# Mutating an antibody Fv against an AsnC family regulator

A lone tryptophan, set on a helix beside two isoleucines, is the most distinctive residue of this site on the target, an AsnC family transcriptional regulator from Paraburkholderia. Next to it runs a stretch of strand and loop rich in arginine and lysine. All structures and binding effects described here are computed predictions, not experimental findings.

Target sequence: MTSQDQDPIGAAPSSLTVRAAAGQLRIIPVWQALGQHAAHAKRIRVHCSRKQDFFEMTVTFESVSPTALTDITRRLSAQPWVVAASLHTAPASPPRGDS

Starting Fv: VH: EVQLVQSGAEVKKPGESLKISCKGSGYTFTDYAIGWVRQMPGKGLEWMGDIFLQEGFTYYSEKFKVQVTISADKSISTAYLQWSSLKASDTAMYYCARESPEDITLLEYWGQGTLVTVSS VL: DIVMTQTPLSLSVTPGQPASISCRSSQSVVNEDGENFLHWYLQKPGQSPQLLIYEASDRFEGVPDRFSGSGSGTDFTLKISRVEAEDVGVYYCMQNRKDPPTFGQGTKVEIK

A model of the two together, with the target as the first chain:
């Protein structure tokens, strides 16, 4: 037929945000939870909220399966130092035939 | 106490390669990200990209993504900005800056700048 | 990219008088927790930029209290209550709510 399995998809970027109490967040434990998917991280942001006394780390990925990201998020959420872990997927915009 | 010392001014011709440096002291170098900022003559500031020193991650503004390479040598507390083939339009002042560990990309301490002049 | 627009682009001030600089962003730079990812820098003549105000209103260490910032969302103001000769230079706002961080075009402050 017309399309192949595994065609490159214009995948929307996904981001994983981990929140911990101030002084509890370490990059190494988050990095270890990513495992082999760490190689697909394209951006890391860190922000400390002084008002609410937490550290927050956001990792943005390209081309990582939704199942893998959901599994990582679940494992992080289960760790005692994690206050919250959430996955955000930006809405995908399919490539357009331009012009 | 926190200091970022950049390499000296460079005069180059189009097509030449160049690597400029930014050495950090007075703090634990690998605990911070280092960002790079361009200022073209008579113009404003442009954030180019940064590097997380512990993991070696780099991120580039789309404008600079294929124009430059950001790297570091942790053993000598030094970050680098590199061109494989300079263009006249690369003439500018280049700053490195240490990013806040509490707000990545917030540029707290700046190097003195490296003037790069590319002329035919 | 979020476009940051400063007004005025140039400002001539009598010493001891106040100065006010506006910065507007093309998109909101506030997060869900009400924190503004808007910062102000000063570049004095011949010098590197230096951080003055972060998160819209907090002074960086060593910054005199004659500098204050206000605003939220997309509209921000830097005020200098009494301009001194050492305050001459170009003031930039900068957002880091979304990558890439972007600067305003700058406001040159001179003493007349």
């Amino acid at each position: 037929m017309t399309s192949q399995d595994q065609d490159p998809i214009g995948a929307a970027p996904s981001s994983l945000t981990v929140r911990a109490a101030a002084g509890q967040l370490r990059i190494i434990p988050v990095w270890q939870a990513l495992g082999q998917h760490a190689a697909h991280a394209k951006r890391i942001r860190v922000h400390c909220s002084r008002k609410q006394d937490f550290f927050e780390m956001t990792v943005t990925f390209e081309s990582v399966s939704p199942t893998a990201l959901t599994d990582i998020t679940r494992r992080l959420s289960a760790q005692p130092w994690v206050v919250a872990a959430s996955l955000h997927t930006a809405p995908a915009s399919p490539p357009r035939g331009d012009s | 106490e926190v200091q970022l010392v950049q390499s000296g001014a460079e005069v180059k011709k189009p097509g030449e390669s160049l690597k400029i440096s930014c050495k950090g002291s007075g703090y634990t170098f690998t605990d911070y990200a280092i960002g790079w900022v361009r200022q073209m003559p008579g113009k404003g500031l442009e954030w180019m990209g940064d590097i997380f020193l512990q993991e070696g991650f780099t991120y580039y503004s789309e404008k600079f993504k294929v124009q430059v390479t950001i790297s570091a040598d942790k053993s000598i507390s030094t970050a680098y900005l590199q061109w494989s083939s300079l263009k006249a339009s690369d003439t500018a002042m280049y700053y490195c800056a240490r990013e806040s560990p509490e707000d990545i990309t917030l540029l707290e301490y700046w190097g003195q700048g490296t003037l790069v002049t590319v002329s035919s | 990219d979020i476009v940051m627009t400063q007004t005025p682009l140039s400002l001539s001030v009598t010493p001891g008088q106040p100065a006010s600089i506006s910065c507007r962003s093309s998109q909101s730079v506030v997060n869900e927790d009400g924190e503004n990812f808007l910062h102000w820098y000063l570049q004095k003549p011949g010098q590197s930029p230096q951080l003055l105000i972060y998160e819209a209103s907090d002074r960086f260490e060593g910054v005199p209290d004659r500098f204050s910032g206000s605003g939220s969302g997309t509209d921000f103001t830097l005020k200098i209550s009494r301009v001194e000769a050492e305050d001459v230079g170009v003031y930039y706002c900068m957002q880091n709510r979304k990558d890439p961080p972007t600067f305003g075009q700058g406001t040159k402050v001179e003493i007349k």

Numbering is sequential along each chain. Binder residues carry VH or VL, and residues without a prefix belong to the target. Each variant is made from the best design so far, called the parent, and is compared with it.

In the starting model, CDR-H3 lies along the target strand, making backbone hydrogen bonds to V46 and C48. CDR-H2 reaches W31, R43 and I44, while VL meets R19, R43, R45, H47 and S49.

Variant 1. VH Y59->N replaces a CDR-H2 tyrosine that rests against R43. This variant is predicted to bind less tightly than the parent. The asparagine still touches R43, but the salt bridge from VH D50 to that arginine disappears. The aromatic ring may help hold the flexible arginine where the aspartate can reach it.

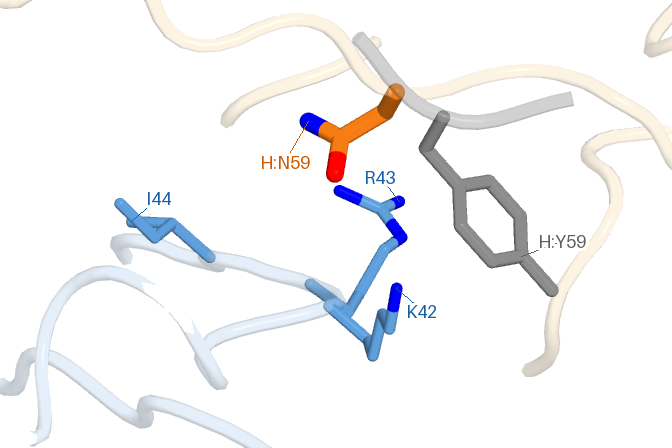
VH Y59->N beside K42, R43 and I44, with the old side chain gray, the new one orange and target residues blue. Throughout, dashed lines are the polar contacts of just the one model drawn; the text goes by what most predictions agree on, which may be fewer bonds.

Variant 2. VH D103->N neutralizes a CDR-H3 residue that grazes V46 and H47, and VL Y54->M replaces a framework residue that just reaches R50. The modelled interface is plausibly as stable as before, and the parent stays. The asparagine keeps the same faint contacts and the methionine makes no lasting ones, suggesting that neither original side chain contributes much here.

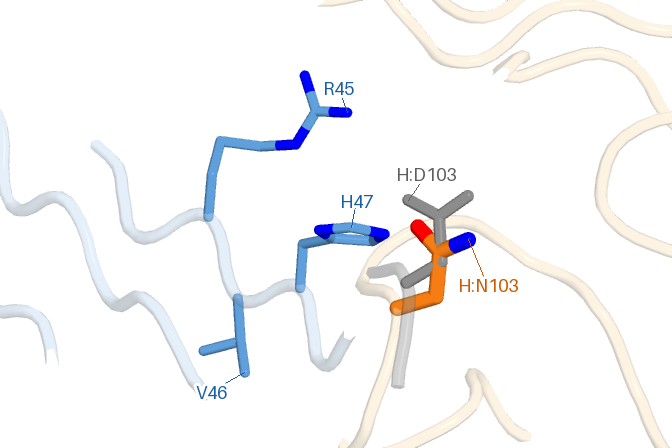
VH D103->N with target R45, V46 and H47.

Variant 3. VH D103->K reverses the charge at the same position beside V46 and H47. The mutation seems to hurt predicted binding badly, and no reliable pose emerges. Since a neutral asparagine is tolerated, the likely trouble is the arrival of a long, positive side chain near a strand that is already basic.

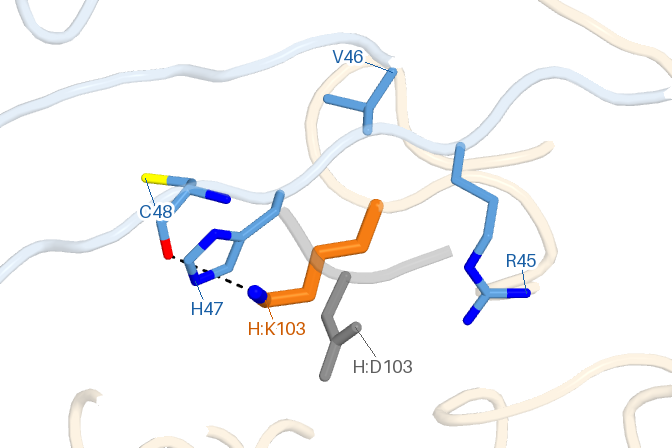
VH D103->K alongside the target strand from R45 to C48.

Variant 4. VH T105->W enlarges a CDR-H3 residue that brushes R43 and R45, while VL Y54->T shrinks the tyrosine near R50. This variant is expected to bind far less tightly than the parent. Its placement on the target is uncertain. Tryptophan might crowd the two arginines, but its effect cannot be separated from that of the VL mutation.

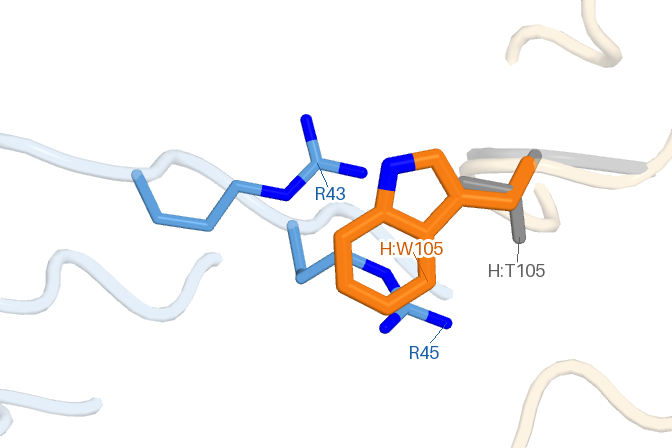
VH T105->W near R43 and R45, with the variant laid onto the parent's pose.

Variant 5. VH T105->D puts an acid in place of the same threonine, at the fringe of R43 and R45. The computed interface is plausibly less stable. The aspartate does form a salt bridge with R43, so the contacts do not explain the result. VH D50 and VL D99 already pair with that arginine, and a third acid may cost more in repulsion and lost hydration than it returns.

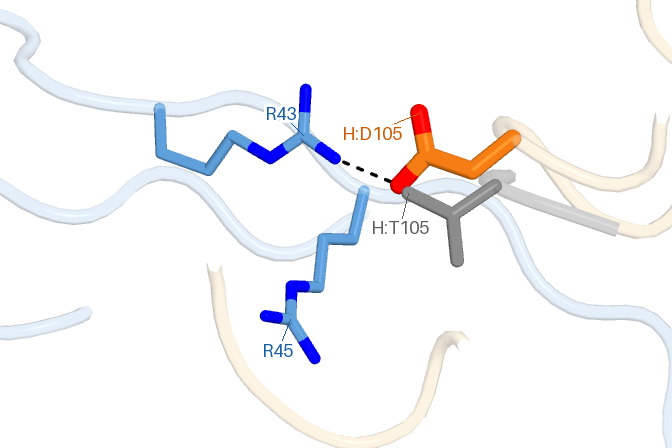
VH T105->D with target R43 and R45.

Variant 6. VL D99->W replaces the CDR-L3 aspartate that lies against R43 and R45 and forms salt bridges with both. In the prediction, this seems to hurt binding severely. No dependable complex is available to inspect, but tryptophan cannot supply either charge pair, and its bulk may fit poorly here.

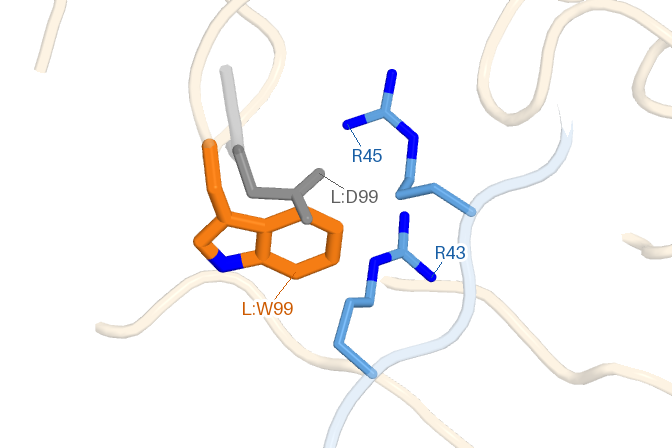
VL D99->W near R43 and R45, superimposed on the parent's pose.

Variant 7. VH F52->I changes a CDR-H2 residue packed against I44, and VL E35->D shortens a CDR-L1 acid that hydrogen bonds to H47 and S49. This variant is predicted to bind more tightly and becomes the parent, carrying both mutations forward. The isoleucine keeps the I44 contact, while the aspartate sits against H47 and S49 and still bonds to S49. H47 also gains packing from VH D103 and a hydrogen bond from VL E55, although VL D33 now lies near the like-charged E56. A closer fit around H47 may explain the gain, but neither mutation can be credited alone.

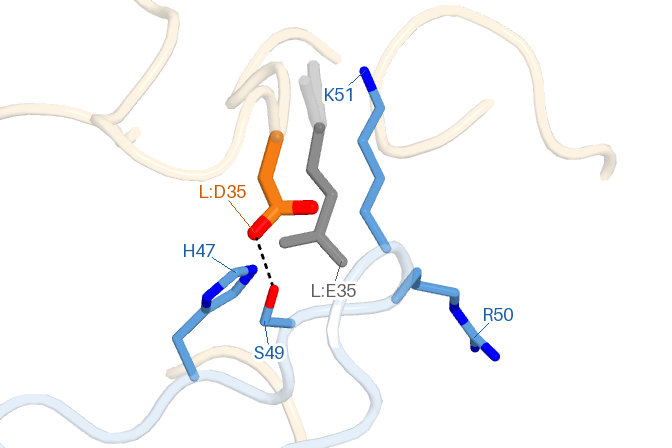
VL E35->D with target H47, S49, R50 and K51.

Variant 8. VH Y59->K puts lysine in place of the tyrosine lying against R43. The predicted interface is plausibly far less stable, and the Fv has no trustworthy pose. Besides removing the ring, the mutation brings a positive charge toward K42 and R43, which probably repel it.

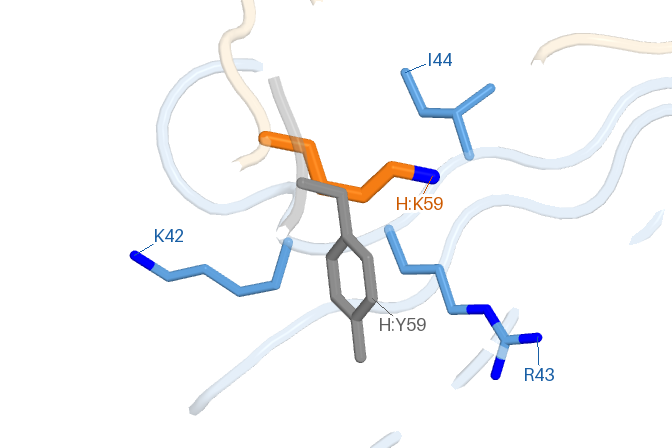
VH Y59->K with target K42, R43 and I44.

Variant 9. VH P101->G removes a CDR-H3 proline in marginal contact with V46 and F55. This seems not to matter for predicted binding, and it is not kept. Glycine stays just as peripheral, and VL D33 picks up a contact with F54. The loop apparently does not depend on the rigidity of this proline.

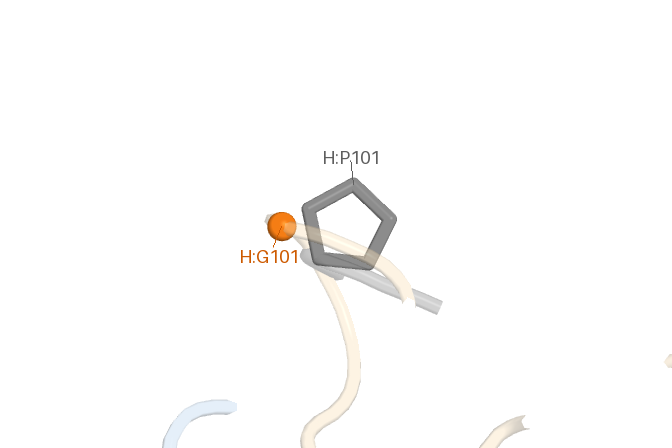
VH P101->G, with no target residue close enough to be drawn.

Variant 10. VH Y59->N replaces the tyrosine against R43 again, now in the parent from variant 7. The variant is expected to bind less tightly. Asparagine touches R43 and hydrogen bonds to the I44 backbone, and VH E62 pairs with K42. However, the VH D50 salt bridge to R43 breaks again, as do hydrogen bonds from VL Y54 to R50 and VL E55 to H47. The repeat supports the idea that the tyrosine organizes the contacts around R43.

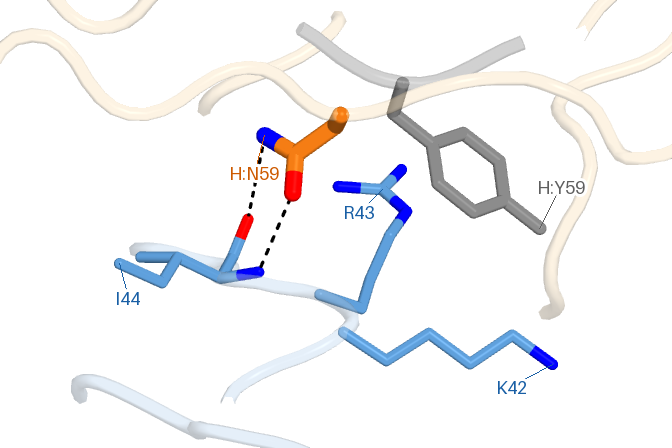
VH Y59->N in the current parent, beside K42, R43 and I44.

Variant 11. VL N31->F places an aromatic ring at a CDR-L1 position that only skims H47. The modelled interface is plausibly less stable. The ring packs against H47, and its neighbors change partners: VL D33 trades its R19 salt bridge for hydrogen bonds to H47 and S49, VL D35 pairs with K51, and VH D103 loses its packing on H47. The added bulk probably displaces an arrangement worth more than the new contacts.

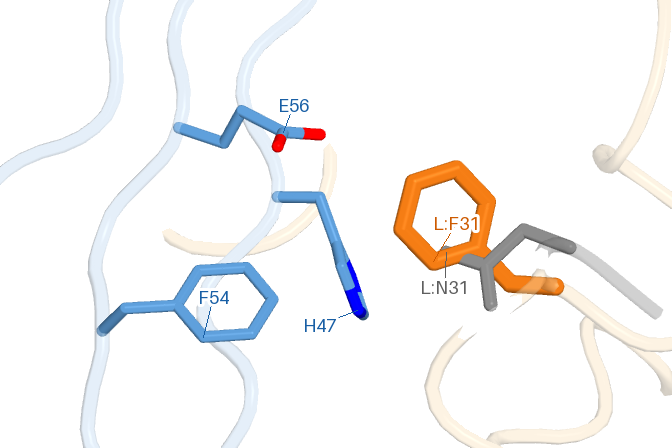
VL N31->F with target H47, F54 and E56.

Variant 12. VL F37->Y adds a hydroxyl to a CDR-L1 ring resting on H47, and VL E55->W replaces the CDR-L2 glutamate that hydrogen bonds to that histidine. Together they seem to hurt predicted binding. The tyrosine keeps H47 and bonds to the C48 backbone, while the tryptophan lies against C48 and R50. Meanwhile, CDR-H3 loses packing on H47 and C48 and a hydrogen bond to R45. The larger VL residues may be gaining their contacts at that loop's expense.

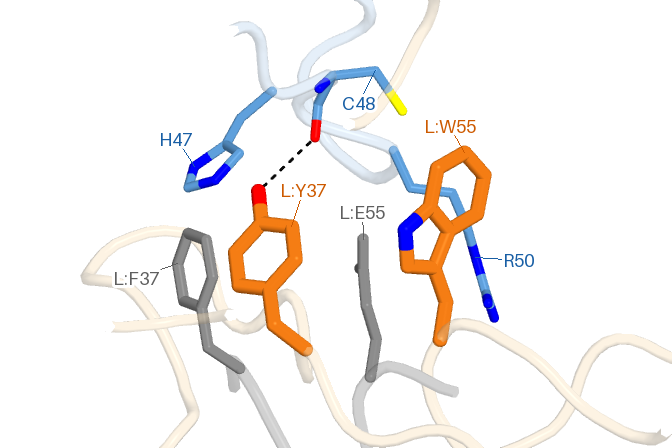
VL E55->W and VL F37->Y with target H47, C48 and R50.

Variant 13. VH D103->S shortens a residue now packed against H47, and VH I104->L reshapes its neighbor, which lies over R45 and V46. This variant is predicted to bind about as tightly as the parent, which stays. Serine makes only faint contact, but leucine preserves the packing and the backbone hydrogen bond with V46. That bond uses main-chain atoms, which may be why a similar aliphatic side chain serves as well.

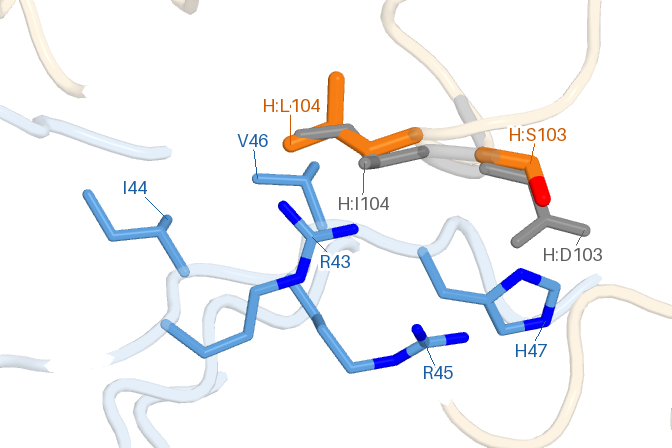
VH I104->L and VH D103->S along the target strand from R43 to H47.

Variant 14. VL D35->E restores the longer acid beside H47 and S49, and VL D99->L replaces the aspartate that bridges R43 and R45. The computed interface is plausibly much less stable, with no reliable pose. Glutamate at VL 35 is compatible with the starting complex, so suspicion falls on the lost charge at VL 99, though both mutations may contribute.

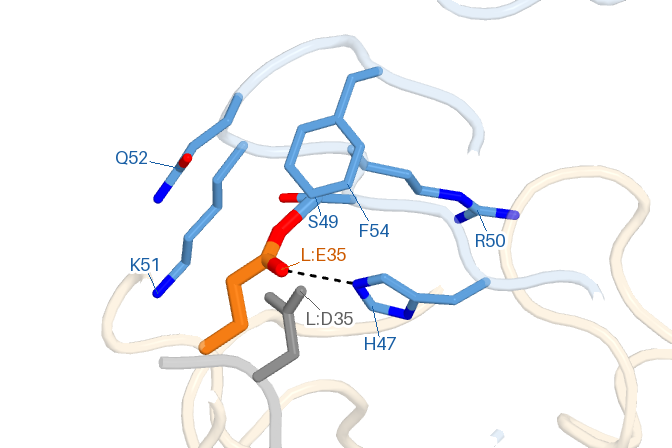
VL D35->E with target H47, S49, R50, K51, Q52 and F54.

Variant 15. VL G34->E adds a side chain at a CDR-L1 position with no lasting target contact, and VL F37->V removes the ring against H47. The pair seems to hurt predicted binding greatly. VL E34 gains a backbone hydrogen bond to K51, but valine falls short of the target, VL E32 approaches the like-charged E56, and CDR-H3 loses contacts with R45, H47 and C48. The missing ring is a plausible cause, although replacing glycine may also strain the loop.

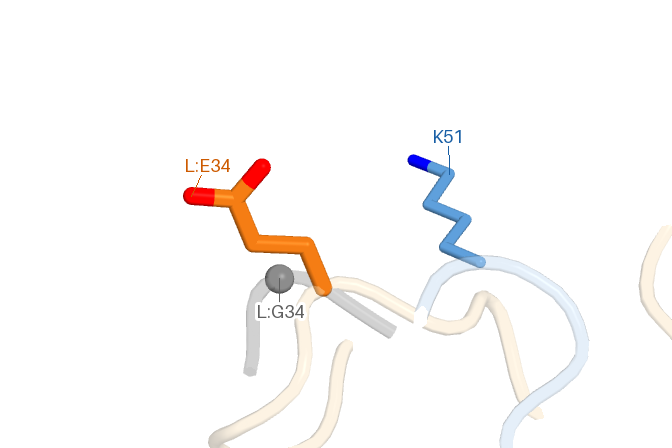
VL G34->E with target K51.

Variant 16. VL D35->H replaces the aspartate against H47 and S49, and VL E55->W replaces the glutamate bonded to H47. This variant is expected to bind far less tightly than the parent. Its pose is too uncertain for contacts to be read. Exchanging two acids for rings probably crowds H47 and weakens the attraction to the basic loop holding R50 and K51.

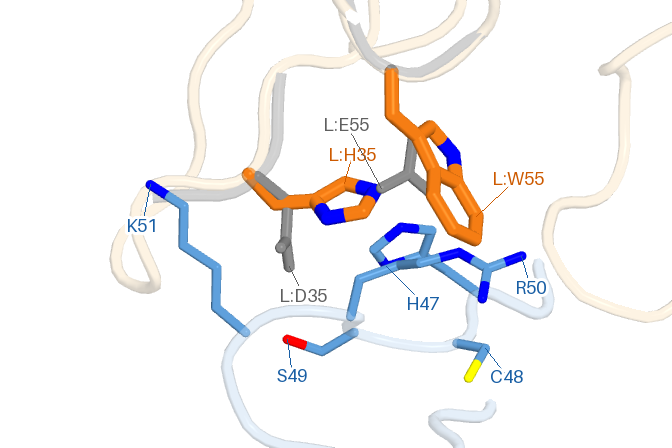
VL D35->H and VL E55->W near H47 through K51, laid onto the parent's pose.

Variant 17. VH E55->I replaces a CDR-H2 glutamate that leans on W31 in the target helix. The predicted interface is plausibly far more stable, and this variant becomes the parent. Isoleucine packs against I27 and I28 as well as W31, and neighboring VH Q54 also reaches I27. A branched hydrocarbon can cover this nonpolar patch without the cost of stripping water from a charge. That likely outweighs the loss of the VL D33 salt bridge to R19 and the VL E55 hydrogen bond to H47.

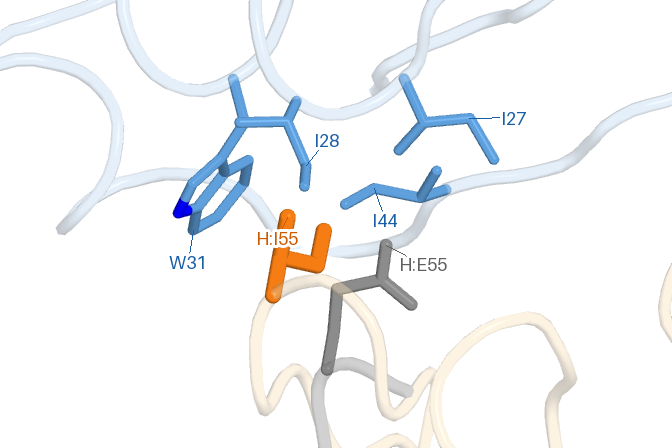
VH E55->I with target I27, I28, W31 and I44.

Variant 18. VH Y59->E puts an acid in place of the tyrosine on R43, while VL D99->L removes the acid paired with R43 and R45. The combination seems to hurt predicted binding. Leucine still touches R43, but the glutamate bonds to the I44 backbone instead of taking over the salt bridges. Although VH D103 pairs with R45, VH D50 loses R43, and CDR-H2 slips off I27. Net charge is unchanged, which suggests that the placement of the acid and the ring is what counts.

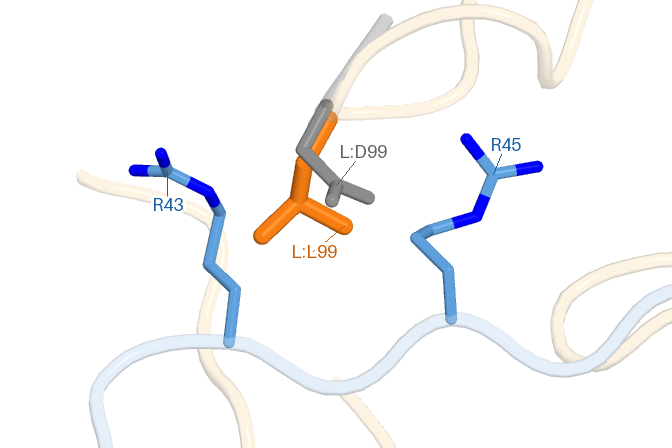
VL D99->L with target R43 and R45.

The best design overall is variant 17, which carries VH F52->I, VH E55->I and VL E35->D. It is predicted to bind far better than the starting Fv, and its interface is modelled with confidence.

Final Fv: VH: EVQLVQSGAEVKKPGESLKISCKGSGYTFTDYAIGWVRQMPGKGLEWMGDIILQIGFTYYSEKFKVQVTISADKSISTAYLQWSSLKASDTAMYYCARESPEDITLLEYWGQGTLVTVSS VL: DIVMTQTPLSLSVTPGQPASISCRSSQSVVNEDGDNFLHWYLQKPGQSPQLLIYEASDRFEGVPDRFSGSGSGTDFTLKISRVEAEDVGVYYCMQNRKDPPTFGQGTKVEIK

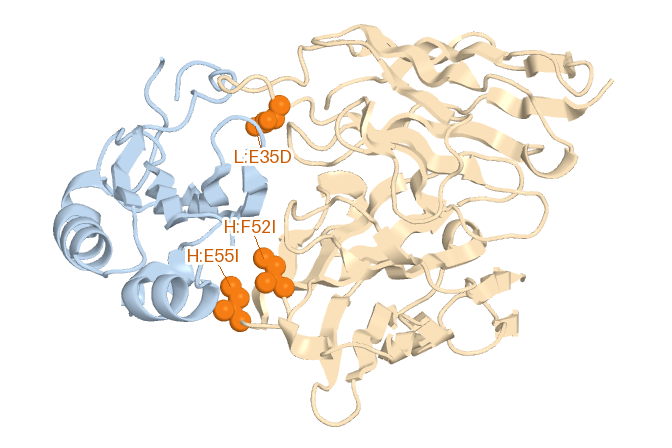
The whole final complex, with the target pale blue, the binder pale orange and side chains that differ from the start shown as orange spheres.

The predictions favor a binder that is nonpolar toward the helix and selectively acidic toward the strand. At the helix, they favor an aliphatic side chain at VH 55 covering I27, I28 and W31, the only gain traced to a single mutation. VH Q54, VH I52 and VH F57 extend that packing from I27 across to I44.

Along the strand, they favor aspartate at VL 99 for R43 and R45, with VH D50 and the ring of VH Y59 completing the hold on R43. CDR-H3 pairs its backbone with C48 and V46 through VH E102 and VH 104, where isoleucine or leucine serves. Around H47 and S49, the preferred arrangement has phenylalanine at VL 37 and a short acid at VL 35, though the evidence comes from paired mutations. VL E55 and VL D58 meet R50 with salt bridges. VH 101 and VH 103 tolerate the small neutral replacements tried.

The predictions disfavor lysine facing the basic strand, an extra acid at VH 105, and added bulk around H47 or the arginine pair. They also count against new contacts that come at the expense of the R43 salt bridges or the fit of CDR-H3 along the strand.